Mutating a nanobody against a DUF3781 domain-containing protein

The nanobody covers a mostly helical surface of a DUF3781 domain-containing protein from Lactobacillaceae, together with neighbouring loops and strands. This surface mixes aliphatic and aromatic side chains with charged ones.

Target sequence: MPANPELLASIKNQVCYTDLVYQRVNKKLKVDFSRSEIEKLVQDILSDDQTTVEKQGKNYYVSGLAYSTRLTINSFNFRLIAADRL

Starting nanobody: EVQLVESGGGLVKPGGSLRLSCAASGRTGFLFAMAWFRQAPGKEREFVSAIEYGGKTYYADSVKGRFTISRDNAKNSLYLQMNSLRAEDTAVYYCAATRSIVWSDSESSFPYWGQGTLVTVSS

Predicted starting complex, target first:
Amino acid sequence: MPANPELLASIKNQVCYTDLVYQRVNKKLKVDFSRSEIEKLVQDILSDDQTTVEKQGKNYYVSGLAYSTRLTINSFNFRLIAADRL
Amino acid sequence: EVQLVESGGGLVKPGGSLRLSCAASGRTGFLFAMAWFRQAPGKEREFVSAIEYGGKTYYADSVKGRFTISRDNAKNSLYLQMNSLRAEDTAVYYCAATRSIVWSDSESSFPYWGQGTLVTVSS
Repeated sequence: MPANPELLASIKNQVCYTDLVYQRVNKKLKVDFSRSEIEKLVQDILSDDQTTVEKQGKNYYVSGLAYSTRLTINSFNFRLIAADRL
Repeated sequence: EVQLVESGGGLVKPGGSLRLSCAASGRTGFLFAMAWFRQAPGKEREFVSAIEYGGKTYYADSVKGRFTISRDNAKNSLYLQMNSLRAEDTAVYYCAATRSIVWSDSESSFPYWGQGTLVTVSS
């Protein structure tokens, strides 16, 4: 499992959100979270010791196994693209 | 990591009430579901009730209408108000939690557990 705590810390500090991604996260995860709750979830996933990251193409794929959630984050501008159920 | 500590157990007469609390501490983070389980002497641990971060609640049939689960997300605390207590409610009550948005009423869904608090319902 590729573990990279320095990369995860970097992503944690830079991740950002477009207005439309919040609706997409709620839809994909089948939850009904506020914007601040989504941002907390993302921060907590990126901080968790069991979380791994893999760069594939232009994206980071962050696997938050403890949360049953995968994040897709653009590696150039750090925008959250998607959150998916694992 | 996450530590769960239950409190509020004790001795109560049938028909009485008791309120259990569970405090989460340590690296709590996002706890999507929190639950109560109980284990009576000589029996397997069974699901009692659960509550999701967003407030959705679940109850075992044997406690519906008598027990009320609640949580305080700011404090990462879980509560169980137990009313109309019966002898068969006598058990050690355990607090459990998971970060996962995928969970069920099985104890295997919950990686974090407290040490338990004893509730005795006796005349």

All structures and effects described here come from computation, not from experiment. Residues are numbered sequentially along each chain, not by an antibody scheme. Each mutant is compared with the parent sequence, meaning the best design up to that point.

The first mutation is Arg27Tyr, in CDR1, where the arginine forms a salt bridge with target Asp49. Predicted affinity is maintained, and the parent sequence stays. The tyrosine hydrogen-bonds to target Tyr67, while binder Phe30 stops packing against target Asp44. The new bond may roughly repay what is lost.

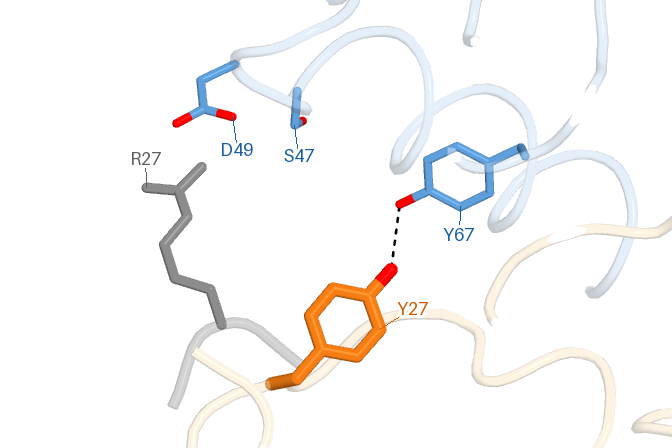
Arg27Tyr, with the old side chain in gray, the new one in orange, and target Ser47, Asp49 and Tyr67 in blue. Each close-up shows one of several predicted models, with close polar atoms joined by dashes; a bond that most other predictions lack is treated as absent in the text.

Tyr53Glu replaces a CDR2 ring that rests on target Glu37. Modelling suggests that the binder retains its affinity, and the mutation is not kept. The glutamate touches target Phe33 and Glu37, bringing like charges together. A new salt bridge between binder Arg27 and target Asp48 may offset the repulsion.

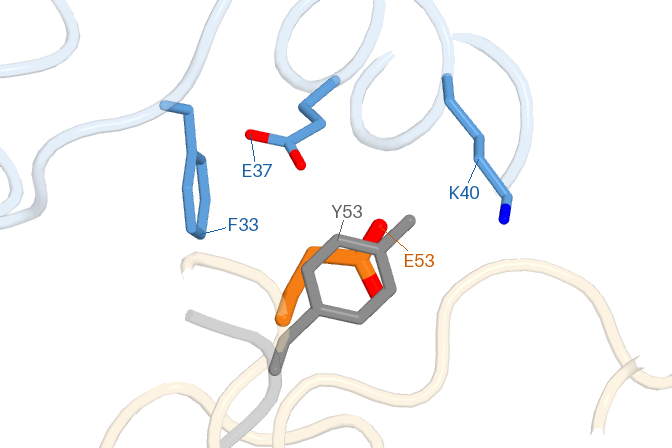
Tyr53Glu beside target Phe33, Glu37 and Lys40.

Val102Tyr enlarges a CDR3 residue that lies against target Ser68. The predicted outcome is a loss of affinity, so valine stays. The tyrosine still touches Ser68 and reaches target Arg85, and binder Phe30 gains contact with target Tyr67. These contacts do not explain the loss.

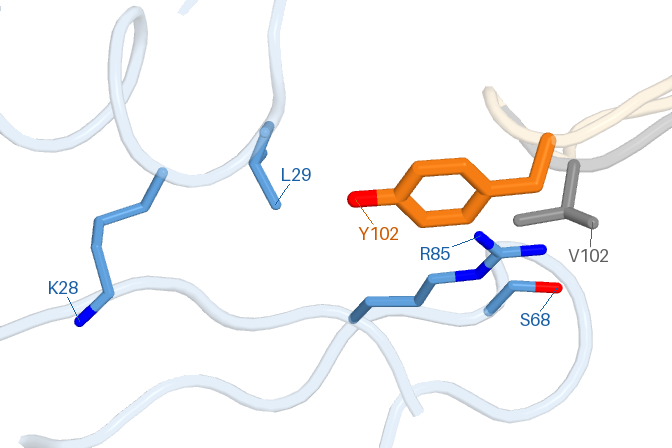
Val102Tyr near target Leu29, Ser68 and Arg85.

Phe30Met alters a CDR1 residue that nestles among target Phe33, Lys40, Leu41 and Asp44, with a backbone hydrogen bond to Asp44. Predicted affinity increases greatly, and this mutant becomes the parent sequence. Methionine keeps all of this except the packing against Asp44. Since it adds no partner, the likely gain is in fit: a flexible nonpolar chain may settle against the helix more easily than a rigid ring.

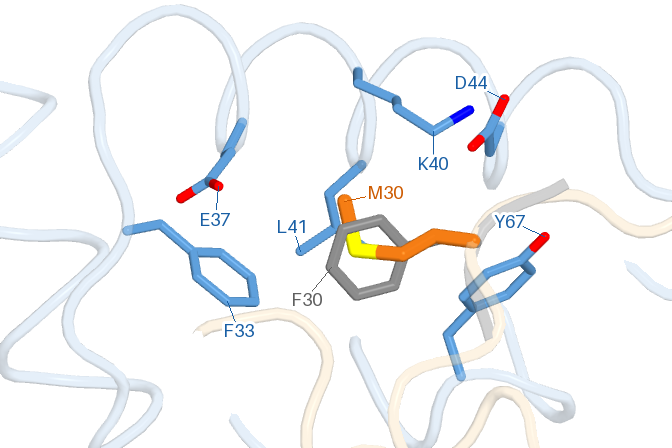
Phe30Met among target Phe33, Lys40, Leu41 and Asp44.

Ser100Arg changes a CDR3 serine that hydrogen-bonds to target Ser68 and pairs backbone to backbone with target Ala66. In the model the binder loses affinity, and serine is retained. The arginine gives up both bonds, instead bonding to the backbone of target Leu65 and leaning on Ser68. Binder Arg99 loses contact with Ala66, although the backbones of binder Ile101 and Val102 gain bonds to Ser68. The longer side chain probably shifts the loop into a poorer arrangement.

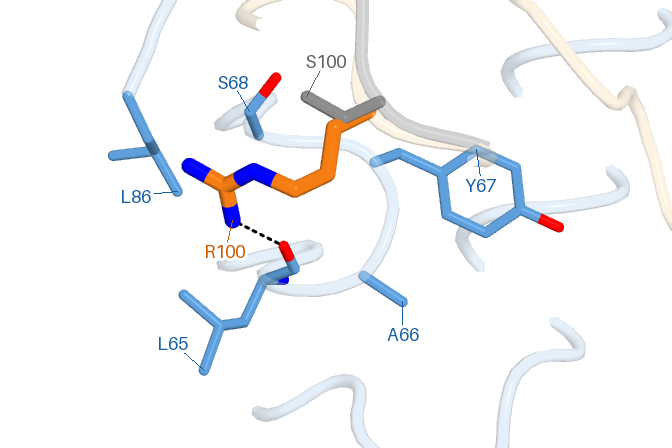
Ser100Arg beside target Leu65, Ala66 and Ser68.

Ile101Val shortens a CDR3 residue that touches target Leu29 and shares a backbone hydrogen bond with target Tyr67. The prediction is essentially no change in affinity, so isoleucine stays. Valine keeps the bond but no longer reaches Leu29, while binder Val102 picks up target Arg85. The Leu29 contact appears replaceable.

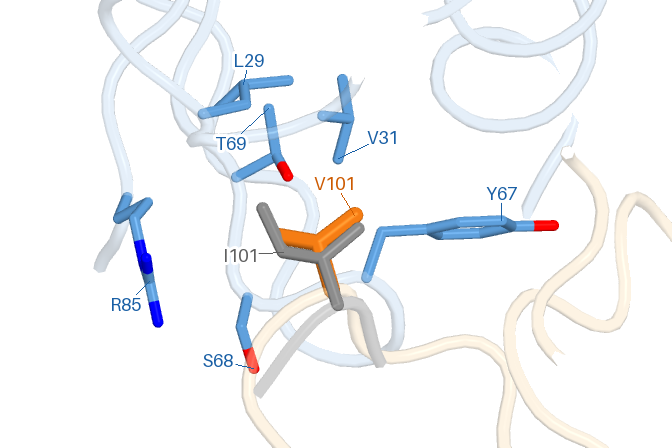
Ile101Val near target Leu29, Tyr67 and Arg85.

Ile101His puts a polar ring in place of the same isoleucine, next to target Leu29 and Tyr67. Computed affinity decreases, and the mutant is set aside. Histidine trades the old contacts for hydrogen bonds to target Thr69 and the backbone of target Ser68, plus packing against target Arg85. Polar groups must shed water to enter an interface, and these bonds may not cover that cost.

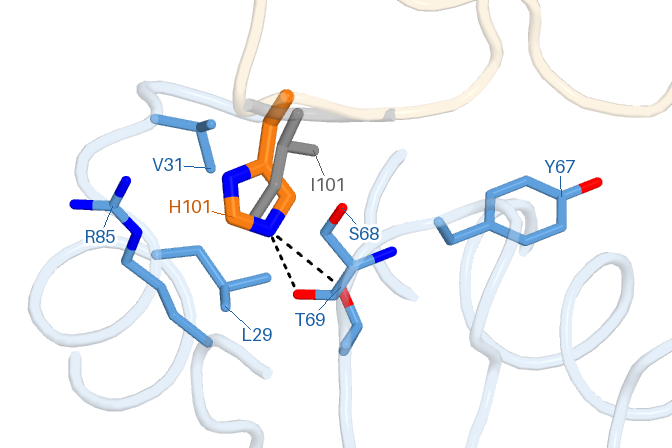
Ile101His near target Ser68, Thr69 and Arg85.

Met30Lys introduces a positive charge where methionine lies against target Phe33, Lys40 and Leu41. Modelling suggests a large loss of affinity, so methionine remains. The mutant cannot be placed reliably on the target, leaving its contacts unknown. A charged tip would plausibly be unwelcome among nonpolar groups and beside another lysine.

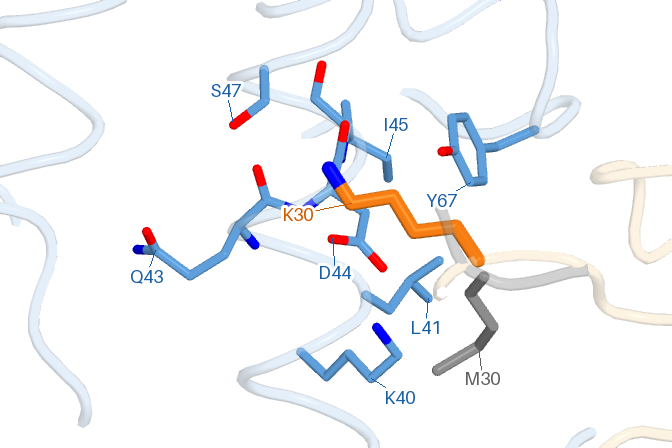
Met30Lys laid onto the parent's pose, with target Lys40, Leu41 and Asp44.

Met30Asp puts a short, negative side chain into the same site by target Phe33, Lys40 and Leu41. The predicted outcome is a severe loss of affinity, and the parent sequence stands. No trustworthy binding geometry emerges here either. Since both charges fare badly, the site most likely needs a nonpolar occupant.

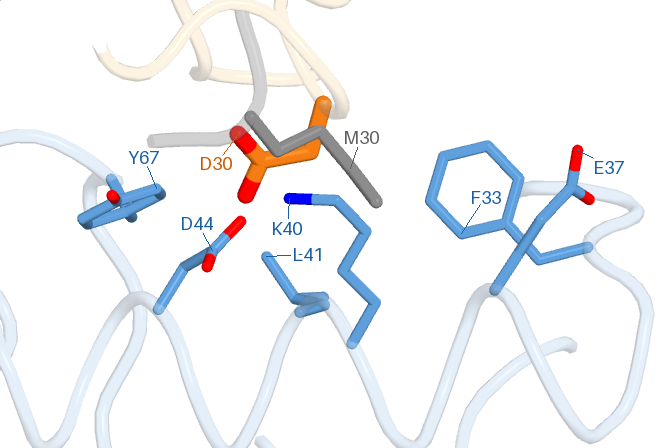
Met30Asp with target Phe33, Lys40, Leu41 and Asp44.

Tyr53Glu is now made in the parent sequence carrying Met30, where the tyrosine touches target Glu37 and Lys40. Predicted affinity falls sharply, and tyrosine is kept. The model finds no dependable arrangement of the complex. Repulsion from Glu37 may contribute, but the same mutation is neutral in the starting design, and the contacts do not explain the difference. A result in one background need not carry over to another.

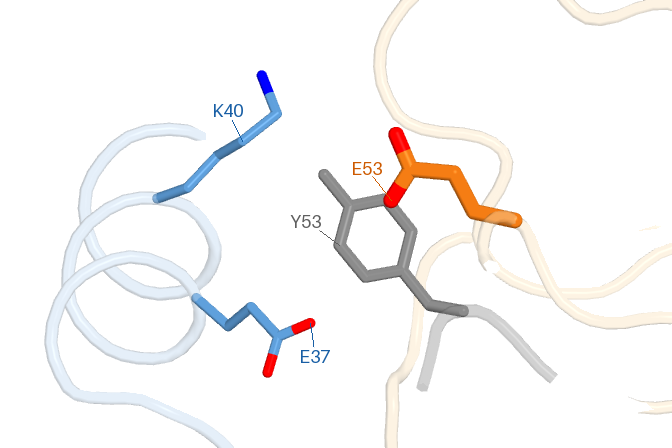
Tyr53Glu with target Glu37 and Lys40.

Ile101Glu places an acid where isoleucine meets target Leu29 and the backbone of target Tyr67. The modelled binder loses a great deal of affinity, and the mutation is dropped. Its position on the target is too uncertain to read contacts from. As with histidine, a polar group probably suits these partly nonpolar surroundings poorly, and a full charge more poorly still.

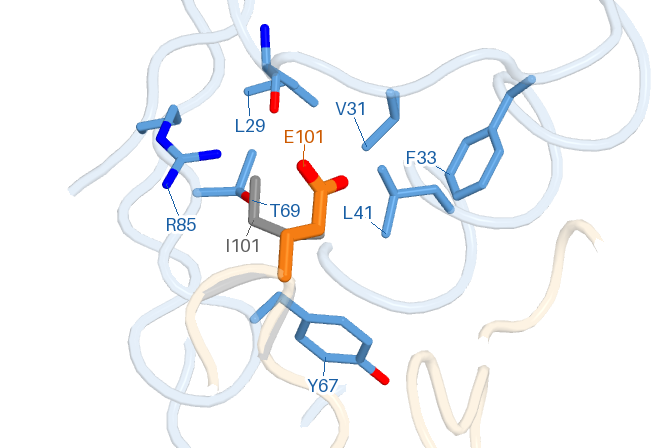
Ile101Glu laid onto the parent's pose, with target Leu29, Val31, Leu41 and Tyr67.

Arg99Lys swaps one basic residue for another in CDR3, where arginine forms a salt bridge with target Asp48 and lies along target Ala66 and Tyr67. The predicted outcome is a gain of affinity, making this the new parent sequence. Lysine has the same partners, so the contacts alone give no reason. Its slimmer end may simply fit the space better.

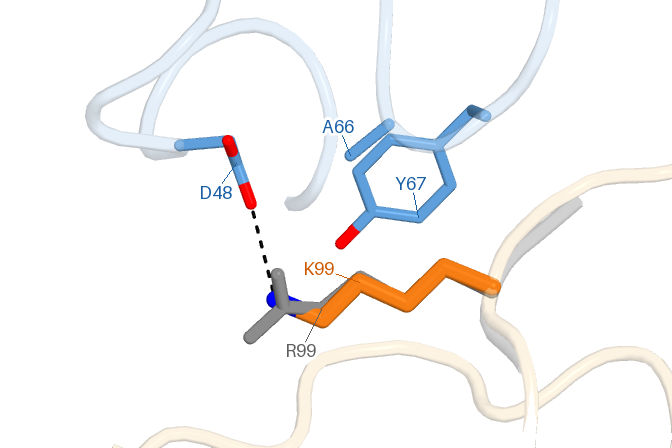
Arg99Lys beside target Asp48, Ala66 and Tyr67.

Ile101Met gives a longer, unbranched chain to the residue that touches target Leu29 and bonds to the backbone of target Tyr67. Computed affinity is maintained, and the parent sequence is unchanged. Methionine reaches target Leu29, Val31 and Leu41 but loses the backbone bond, while binder Val102 meets target Arg85. The wider packing and the lost bond may cancel.

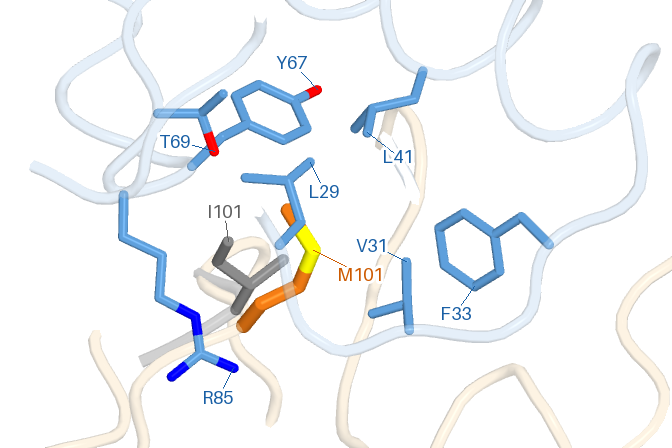
Ile101Met among target Leu29, Val31, Leu41 and Tyr67.

Ile101Val returns in the Lys99 background, where isoleucine still contacts target Leu29 and Tyr67. Modelling suggests that the binder retains its affinity, and isoleucine stays. Valine preserves the backbone bond and touches target Val31 in place of Leu29, and binder Val102 again gains target Arg85. Nonpolar character seems to matter more here than exact shape.

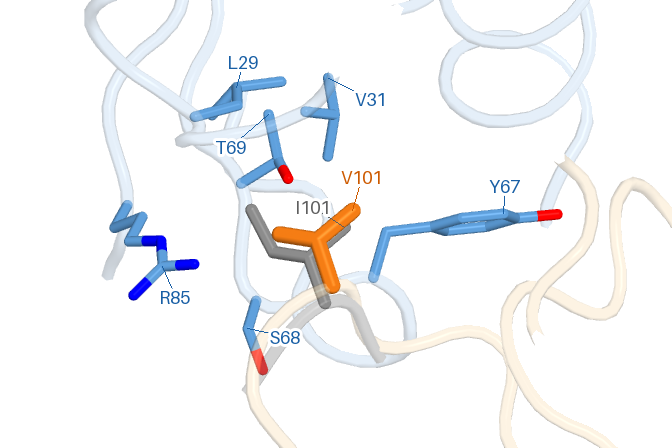
Ile101Val near target Leu29, Val31 and Tyr67.

Lys99Tyr puts an aromatic ring where lysine pairs with target Asp48 and rests on target Ala66 and Tyr67. The prediction is a large loss of affinity, so lysine is retained. Tyrosine keeps only the Tyr67 contact. Binder Arg27 moves its salt bridge from target Asp49 to Asp48, which apparently cannot make up for the missing positive charge at position 99.

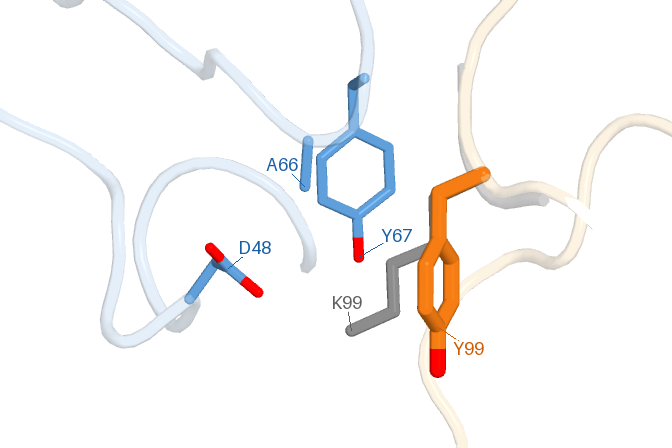
Lys99Tyr beside target Asp48, Ala66 and Tyr67.

Gly54Lys adds a side chain to a CDR2 position that has no consistent contact with the target. Predicted affinity increases, and the mutation joins the parent sequence. The lysine lies against target Phe33 and Glu37 and forms a salt bridge with the latter. It probably helps by giving that acid a partner without displacing an existing contact.

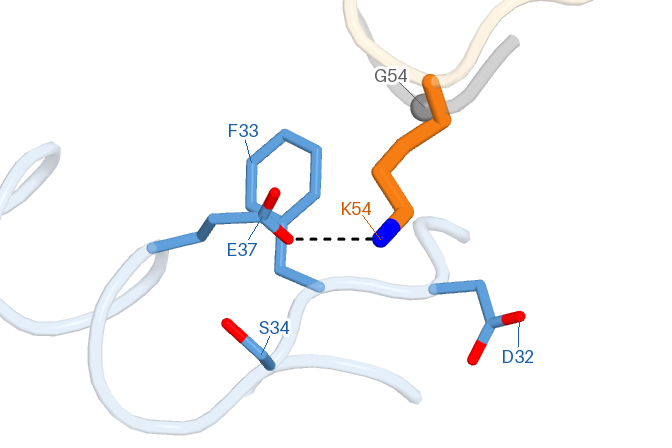
Gly54Lys near target Asp32, Phe33, Ser34 and Glu37.

Ser100Phe substitutes a nonpolar ring for the serine that hydrogen-bonds with target Ala66 and Ser68. Modelling suggests a steep drop in affinity, and serine stays. Phenylalanine touches both residues but bonds to neither. Binder Ile101 and Val102 gain backbone bonds to Ser68, yet lose their packing against target Leu29 and Ser68, respectively. As with arginine, bulk here seems to push the loop out of its preferred seat.

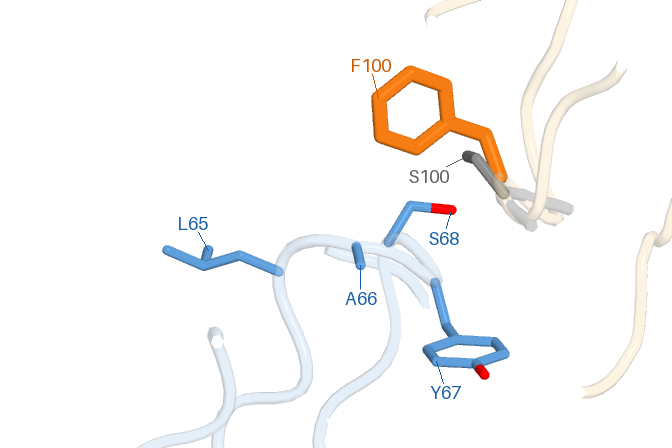
Ser100Phe beside target Leu65, Ala66, Tyr67 and Ser68.

The best design carries Phe30Met, Gly54Lys and Arg99Lys. It is predicted to bind far better than the starting nanobody, and its interface is modelled with confidence.

Final nanobody: EVQLVESGGGLVKPGGSLRLSCAASGRTGMLFAMAWFRQAPGKEREFVSAIEYKGKTYYADSVKGRFTISRDNAKNSLYLQMNSLRAEDTAVYYCAATKSIVWSDSESSFPYWGQGTLVTVSS

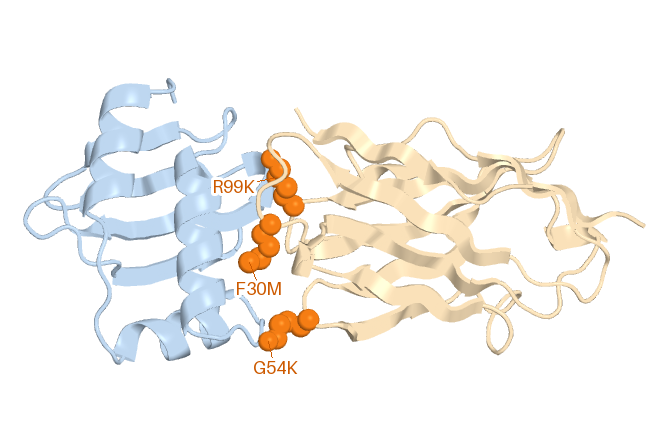
The final complex, with the target in pale blue, the binder in pale orange, and the side chains introduced by Phe30Met, Gly54Lys and Arg99Lys as orange spheres.

Against this target, the predictions favor nonpolar packing supported by positive charges that face the target's acids. Binder position 30 wants a nonpolar side chain against target Phe33, Lys40 and Leu41, with methionine much preferred to phenylalanine. Position 99 wants a positive charge for target Asp48, lysine more than arginine, and a lysine at position 54 serves target Glu37. The salt bridge from position 27 appears less important.

Along CDR3, the predictions favor a small, hydrogen-bonding serine at position 100, any of isoleucine, valine or methionine at 101, and valine over tyrosine at 102. They argue against either charge at 30, an aromatic replacement at 99, bulk at 100, polar or acidic side chains at 101 and, once Met30 is present, glutamate in place of tyrosine at 53.